# Changes to an antibody Fv against a putative restriction endonuclease

The target was a putative restriction endonuclease domain-containing protein from Cyanobacteriota.

Target sequence: MGNTYTTGFPQHINMSFFLRLPWPEGEPHAYCSHESAEYLADLLGKRAAIRQAKPITLPNDSEPEPDIAIVQRLGREYREHHPYPENIFWLIEYANSSLEKDLERKSKIYAEAGILEYWVVNLKKLHLVVFREILDGEYATKLTLTAGTIQPLAFPDISIAVEQIINS

Starting Fv, numbered sequentially along each chain: VH: EVKLEESGGGLVQPGGSMKLSCVASGFTSNEYSINWVRQSPEKGLEWVAEIYILGSSSVTYYAESVKGRFTISSDKSKRSVYLQMNNLRAEDTGIYFCSLIIGEYSYWGQGTLVTVSS VL: QAVVTQESALTTSPGETVTLTCRSSTGAVTDSNDANWVQEKPDHLFTGLIGGTDERNPGVPARFSGSLIGDKAALTITGAQTDDEAIYFCALWYSSDWVFGGGTKLTVL

The two are predicted to dock like this:
């Protein structure tokens, strides 16, 4: 199941932009996260704000830093506090590994916090996992996509190309 | 350089309690896990407990053999993880290792010996 | 209750390729089991080698590789060296717990 999409992309995308790396991350993680944020910003325009690797505040006062947070565009209000779950349309995380245990652990944290939609891109297997529908502190719906389109819950009129998220 | 130091082992009578500590340093990630794994001649390596840390949030897991008796916890300000062991049994005897996992990488300490004997 | 099974002992020679396996009693090992390989040398010196099935820890020599072969996880040492003589453990993740195999004693003669 080889992935040839990334081999043809221009190398000029590789700037000095390597995120502060809490994990050993390769160039595909940094490249895909940045390209996806640009793609989403173009699709959503002023309807949302896109935050990259910035804190959010959960009810237990923890402040994780998801790779991408799609949030309400509240401007200067975010100088006073990080986005709360009610400000967040959805989160996206990128993984260079296929660690299913980390996926399950992190999804439980976000579901218990009230994050209505959570996406994980597995860069190794080139698929998108989508978590939705919180029941009893867990996501009741889990989709695994390799192609096609998906509409985020908060923007049902927006079709996001799955390949742009996993191959960008 | 990642560095792990276990401490707190020793001799304890059956039914007693003991608290192990693991100080983990040399990394900057806010997402990682700390595992306690014990080794004995009879059972080899046996996973005991895990705390998964995401920022200030955490999730804990326990082996069935220790549920209800052992509690794993953390002090994020001291980069420390603790294993409180209550109602100890002879079968809990072993060398207890602290193992740090960041992503797919694991790092191991040198172990601390726990002996449960009359 | 899952059981993880490894060869109890294997013998190889310097320069040879040797493969150690890790079998799950519940069925085929997949990437969801997050296979980990750990080396033990005297006295209780543990070194993480492989995580996530095939991802080598920093500083681990390239002769060590992880994979899935058939229904098992595998650790392959390509061009074994005398200082690779050690006990090798695998561990598999099962939703909420890790289970270790019994370890493989590798002798390099």

All structures and binding effects were computed, not measured.

## Lysine for heavy-chain Ser57

The predicted outcome of lysine in place of heavy-chain Ser57 was a large loss of binding. The serine had hydrogen-bonded to target Asn60 and Ser62 and rested against Ile109. Lysine was probably too long for that niche, although the model could not place this design reliably.

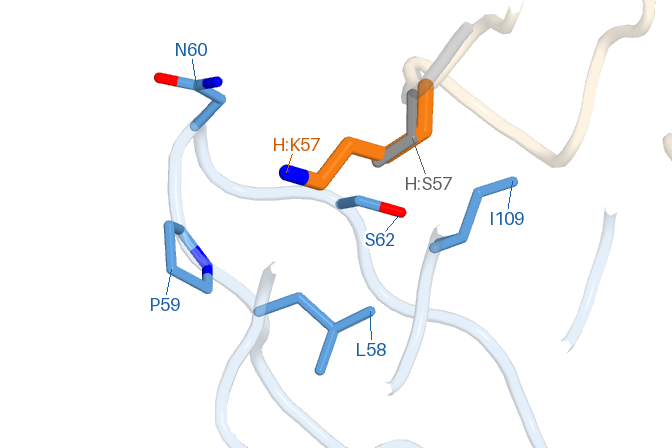
Lysine (orange) in place of heavy-chain Ser57 (gray), with target Asn60, Ser62 and Ile109 (blue). Here and below, any dashes link polar atoms that lie close in one sampled model; the text goes by what most predictions agree on, which may be fewer bonds.

## Tyrosine for light-chain Trp93

Scoring tyrosine in place of light-chain Trp93 suggested much better predicted binding, and this design became the running best. Tryptophan had touched only target Lys101. Tyrosine also lay against Glu100 and Glu104 and hydrogen-bonded to Glu104 and Arg105, so a phenol apparently suited this charged helix. The Fv shifted, bringing heavy-chain Ser33 and Glu50 onto target Lys101 while giving up some contact with Ser62 and Pro64.

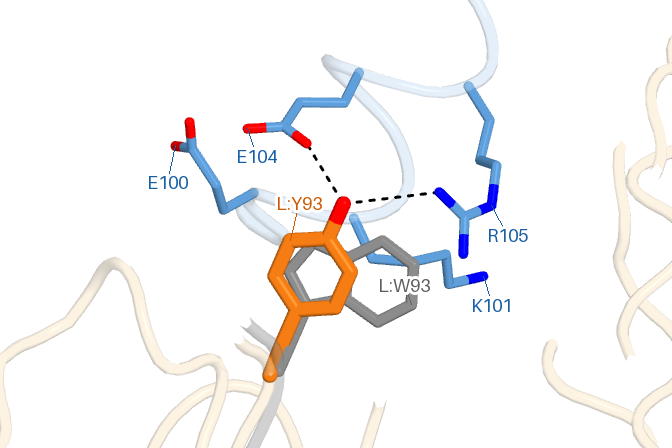
Tyrosine in place of light-chain Trp93, with target Glu100, Lys101, Glu104 and Arg105, the old binder overlaid on the new pose.

## Aspartate for heavy-chain Ser56, tryptophan for light-chain Tyr93

With aspartate in place of heavy-chain Ser56 and tryptophan in place of light-chain Tyr93, computed affinity stood far below that of the running best. Aspartate met target Ser62, but the tyrosine's hydrogen bonds vanished and heavy-chain Ser33 and Glu50 released target Lys101. Given the previous design, the reversion was the likely cause.

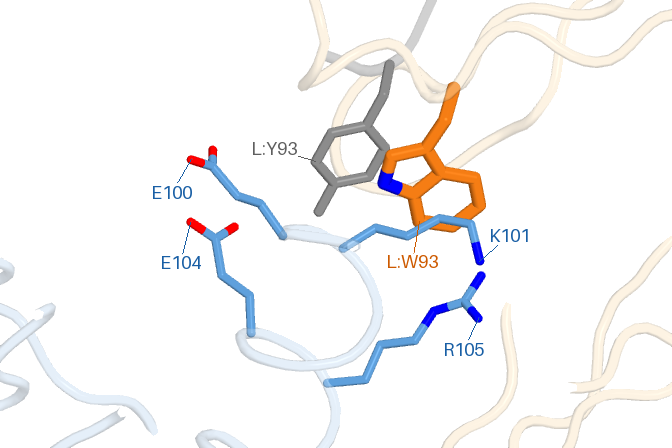
Tryptophan in place of light-chain Tyr93, with target Glu100, Lys101, Glu104 and Arg105.

## Tryptophan for heavy-chain Ile101

The modelled outcome of tryptophan in place of heavy-chain Ile101 was a gain in binding, and the change was kept. Isoleucine had grazed target Leu99 and Lys101, and tryptophan grazed only Lys101, so the contacts did not explain the gain.

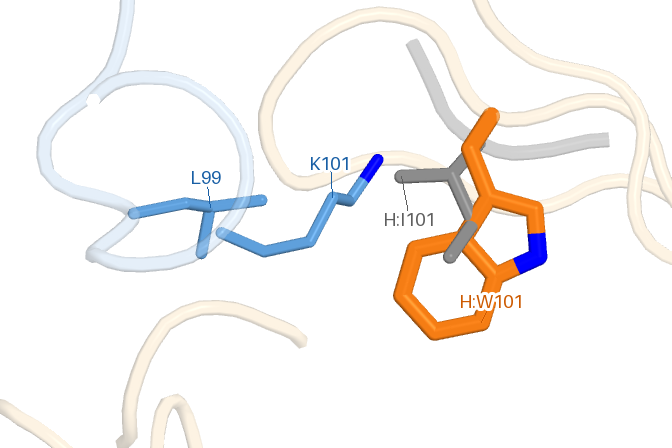
Tryptophan in place of heavy-chain Ile101, with target Leu99 and Lys101.

## Methionine for heavy-chain Gly103

Modelling methionine in place of heavy-chain Gly103 suggested essentially unchanged binding, so glycine stayed. Both residues only brushed target Ser97, Leu99 and Asp102, and the added side chain found no firm partner.

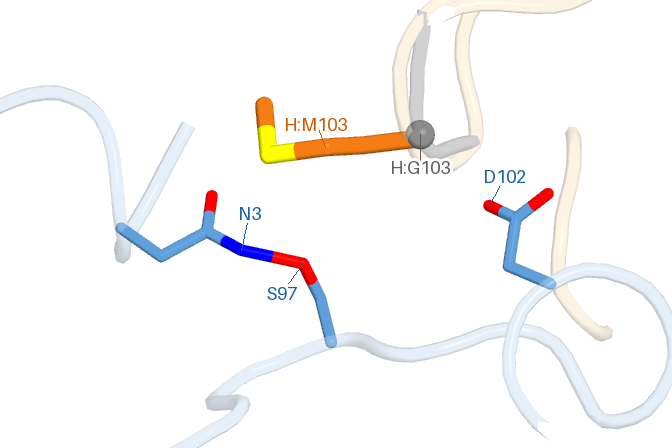
Methionine in place of heavy-chain Gly103, with target Asn3, Ser97 and Asp102.

## Tyrosine for heavy-chain Gly103, threonine for light-chain Asp34

With tyrosine in place of heavy-chain Gly103 and threonine in place of light-chain Asp34, predicted affinity fell far below that of the running best. Aspartate had hydrogen-bonded to the backbone of target Glu100 and Lys101, whereas glycine had made little contact. No dependable pose emerged, and neither change could be singled out.

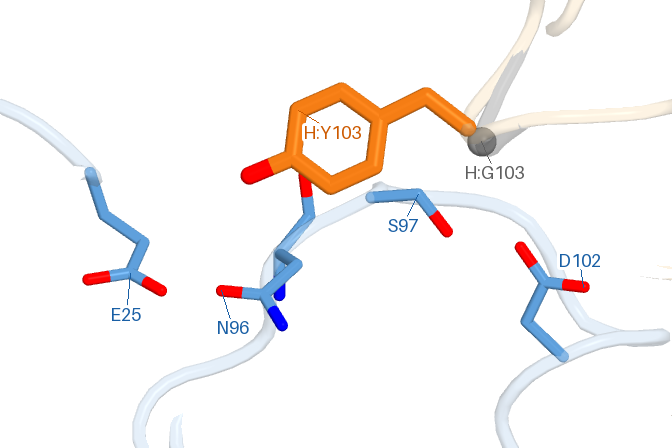
Tyrosine in place of heavy-chain Gly103, overlaid on the earlier pose, with target Asn96, Ser97 and Asp102.

## Tyrosine for heavy-chain Trp101, aspartate for light-chain Trp98

The computed outcome of tyrosine in place of heavy-chain Trp101 and aspartate in place of light-chain Trp98 was a gain in binding, and both were carried forward. Where the light-chain tryptophan had leaned on target Lys101, aspartate formed a salt bridge, though heavy-chain Ser33 lost its hydrogen bond to that lysine. The tyrosine made no lasting target contact. Charge pairing was a plausible explanation, but neither change was tried alone.

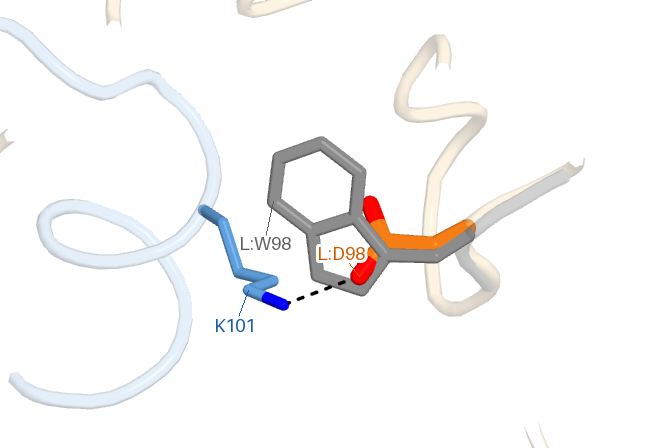
Aspartate in place of light-chain Trp98, with target Lys101.

## Histidine for light-chain Asp34

Scoring histidine in place of light-chain Asp34 suggested much poorer predicted binding. Histidine kept the hydrogen bond to the backbone of target Lys101 but lost the one to Glu100. The Fv moved, and heavy-chain Glu50 no longer nestled against target Lys101 and Arg105. The ring was probably a poor substitute for a compact carboxylate.

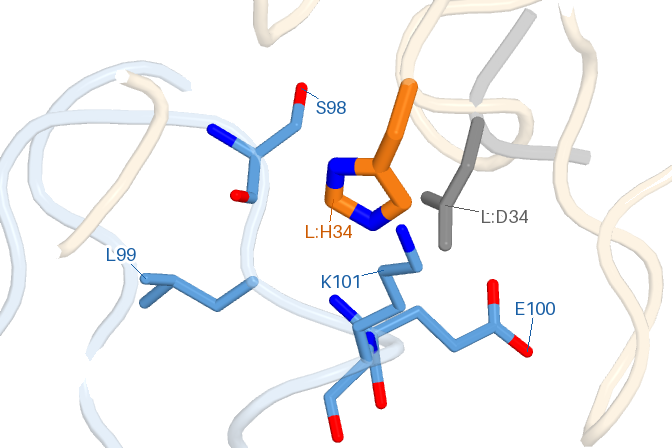
Histidine in place of light-chain Asp34, with target Ser98 through Lys101.

## Arginine for heavy-chain Tyr52

With arginine in place of heavy-chain Tyr52, expected affinity stood far below that of the running best. Tyrosine had lain across target Asp102, Arg105, Lys106 and Ile109. The new design could not be placed with confidence, but it presumably traded a broad packing surface for a positive charge beside two basic residues.

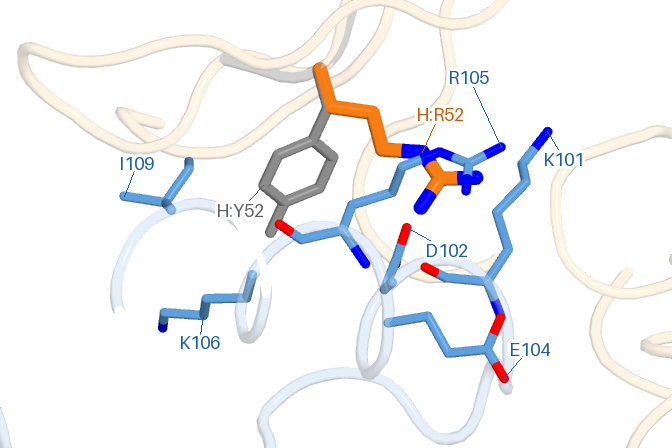
Arginine in place of heavy-chain Tyr52, overlaid on the earlier pose, with target Asp102, Arg105, Lys106 and Ile109.

## Tyrosine for heavy-chain Ser57

The predicted outcome of tyrosine in place of heavy-chain Ser57 was a loss of binding. The ring touched target Leu58, Asn60, Ser62 and Ile109, but both of serine's hydrogen bonds disappeared. Together with the lysine result, this pointed to a preference for a small polar side chain.

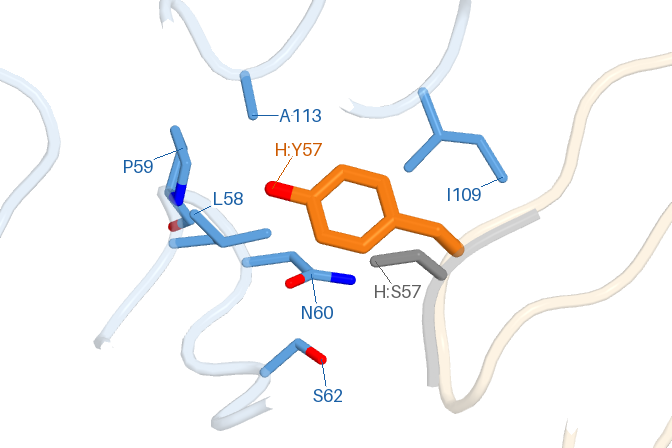
Tyrosine in place of heavy-chain Ser57, with target Leu58, Asn60, Ser62 and Ile109.

## Glutamine for light-chain Asp34

Modelling glutamine in place of light-chain Asp34 suggested much poorer binding. Glutamine reproduced aspartate's contacts, including both backbone hydrogen bonds, but packing was lost between heavy-chain Glu50 and target Lys101, and between light-chain Ser32 and target Glu100. Like threonine and histidine, it lacked aspartate's charge and shape, either of which may have mattered.

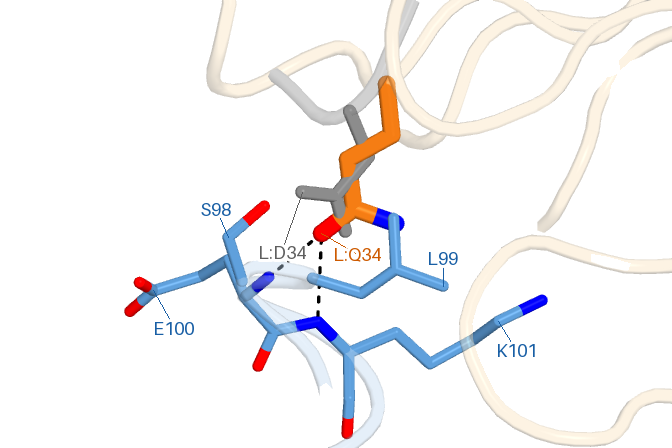
Glutamine in place of light-chain Asp34, with target Ser98 through Lys101.

## Isoleucine for heavy-chain Leu54

With isoleucine in place of heavy-chain Leu54, computed affinity stood below that of the running best. Leucine had reached target Lys106 and Ile109, and isoleucine reached only Lys106. Branching nearer the backbone probably cost it that hydrophobic contact.

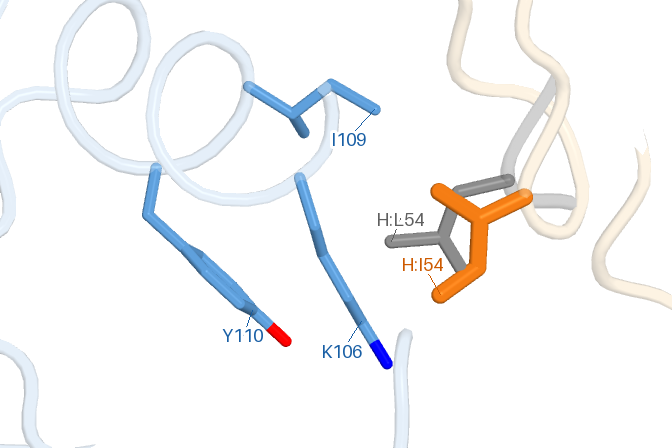
Isoleucine in place of heavy-chain Leu54, with target Lys106, Ile109 and Tyr110.

## Glutamate for heavy-chain Asn35, arginine for heavy-chain Tyr52

The modelled outcome of glutamate in place of heavy-chain Asn35 and arginine in place of heavy-chain Tyr52 was a large loss of binding. Asparagine had only skimmed target Lys101, and without a reliable pose the new contacts were unknown. Arginine alone had already fared badly, and the added acid did not rescue it.

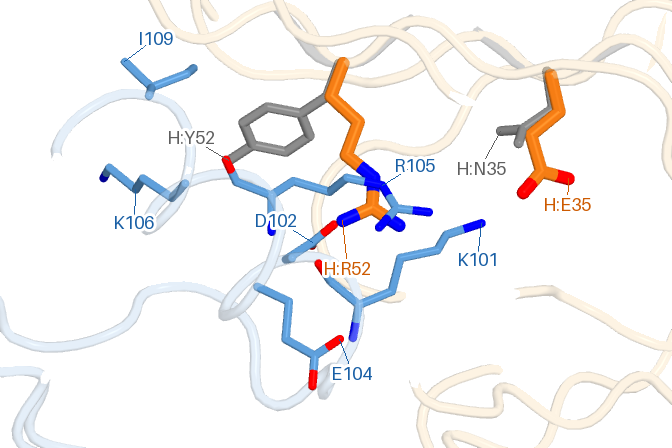
Glutamate and arginine in place of heavy-chain Asn35 and Tyr52, overlaid on the earlier pose, with target Lys101, Arg105 and Lys106.

## Serine for heavy-chain Tyr52, glutamine for heavy-chain Leu54

Scoring serine in place of heavy-chain Tyr52 with glutamine in place of heavy-chain Leu54 suggested much poorer predicted binding. Both original residues had covered target Lys106 and Ile109, and the polar replacements probably stripped away that packing. The pose was uncertain, and the two effects could not be separated.

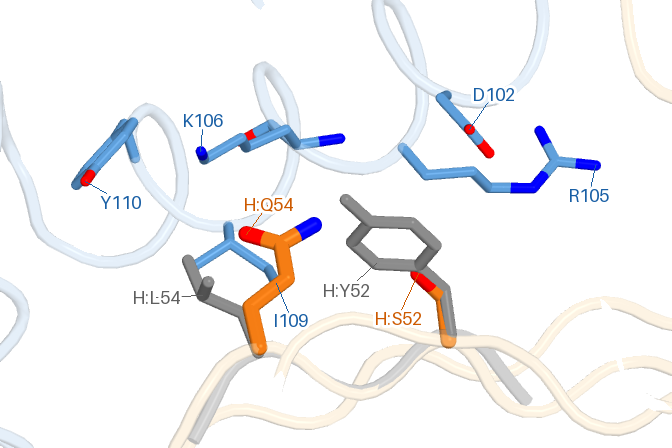
Serine and glutamine in place of heavy-chain Tyr52 and Leu54, overlaid on the earlier pose, with target Arg105, Lys106 and Ile109.

## Lysines for heavy-chain Ser56 and light-chain Ser95

With lysine in place of both heavy-chain Ser56 and light-chain Ser95, expected affinity stood about level with that of the running best, and neither was kept. The heavy-chain lysine firmed up a glancing contact with target Ser62, while the light-chain one, like its serine, hardly met target Glu104 and Arg105. Both positions seemed peripheral.

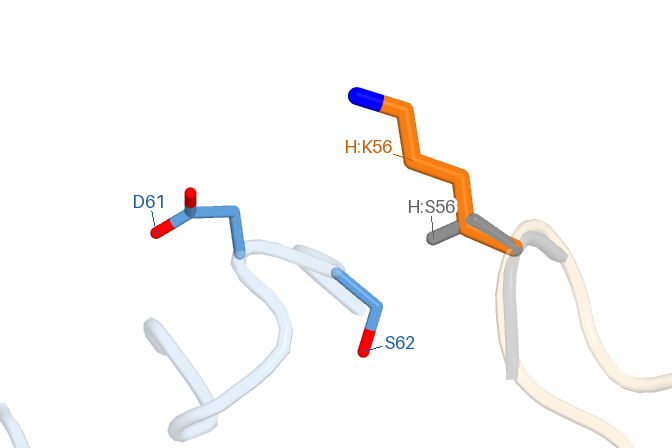
Lysine in place of heavy-chain Ser56, with target Asp61 and Ser62.

## Methionine for heavy-chain Leu54, phenylalanine for light-chain Tyr93

The predicted outcome of methionine in place of heavy-chain Leu54 and phenylalanine in place of light-chain Tyr93 was no real change in binding, so the running best stood. Methionine added target Pro64 and Tyr110 to leucine's contacts. Phenylalanine, lacking the hydroxyl, lost the hydrogen bonds to target Glu104 and Arg105. A gain may have offset a loss, or both effects may have been small.

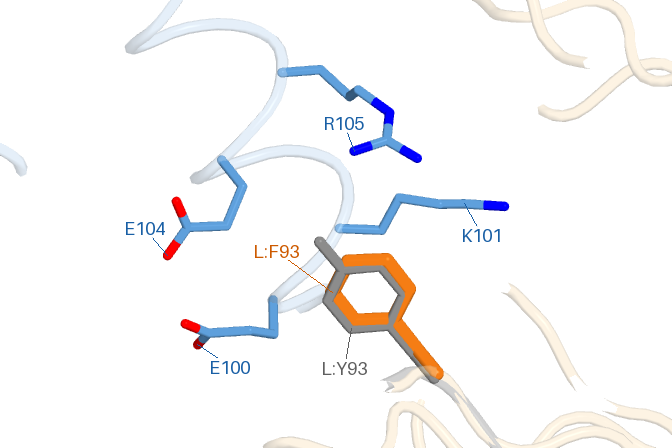
Phenylalanine in place of light-chain Tyr93, with target Glu100, Lys101, Glu104 and Arg105.

## Heavy-chain Tyr101 with light-chain Tyr93 and Asp98

The best design overall carried tyrosine in place of heavy-chain Ile101, tyrosine in place of light-chain Trp93 and aspartate in place of light-chain Trp98. It was predicted to bind far better than the starting Fv, with a confidently modelled interface.

Final sequence: VH: EVKLEESGGGLVQPGGSMKLSCVASGFTSNEYSINWVRQSPEKGLEWVAEIYILGSSSVTYYAESVKGRFTISSDKSKRSVYLQMNNLRAEDTGIYFCSLYIGEYSYWGQGTLVTVSS VL: QAVVTQESALTTSPGETVTLTCRSSTGAVTDSNDANWVQEKPDHLFTGLIGGTDERNPGVPARFSGSLIGDKAALTITGAQTDDEAIYFCALYYSSDDVFGGGTKLTVL

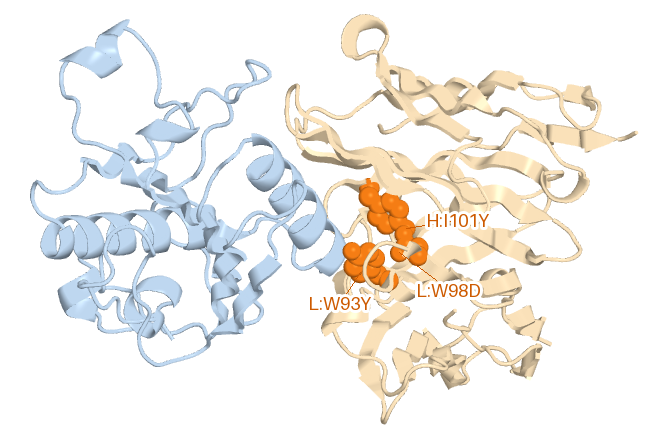
The final complex, with the target pale blue, the binder pale orange and the changed side chains as orange spheres.

The predictions favored acidic partners for the target's basic residues: heavy-chain Glu50 for Lys101 and Arg105, heavy-chain Glu31 for Lys106, light-chain Asp98 for Lys101, and light-chain Asp54 and Glu55 for Lys124, although none was tested in isolation. They also favored a short acid at light-chain position 34, against the backbone where the target helix begins.

Along that helix, the preferred side chains were tyrosine rather than tryptophan at light-chain position 93, an aromatic ring at heavy-chain position 52, and a hydrophobic residue able to reach target Ile109 at heavy-chain position 54. A small hydrogen-bonding residue suited heavy-chain position 57, beside the target's Asn60 loop. The predictions argued against bulk at that position, against replacing light-chain Asp34 even when its hydrogen bonds survived, and against positive charge in place of heavy-chain Tyr52.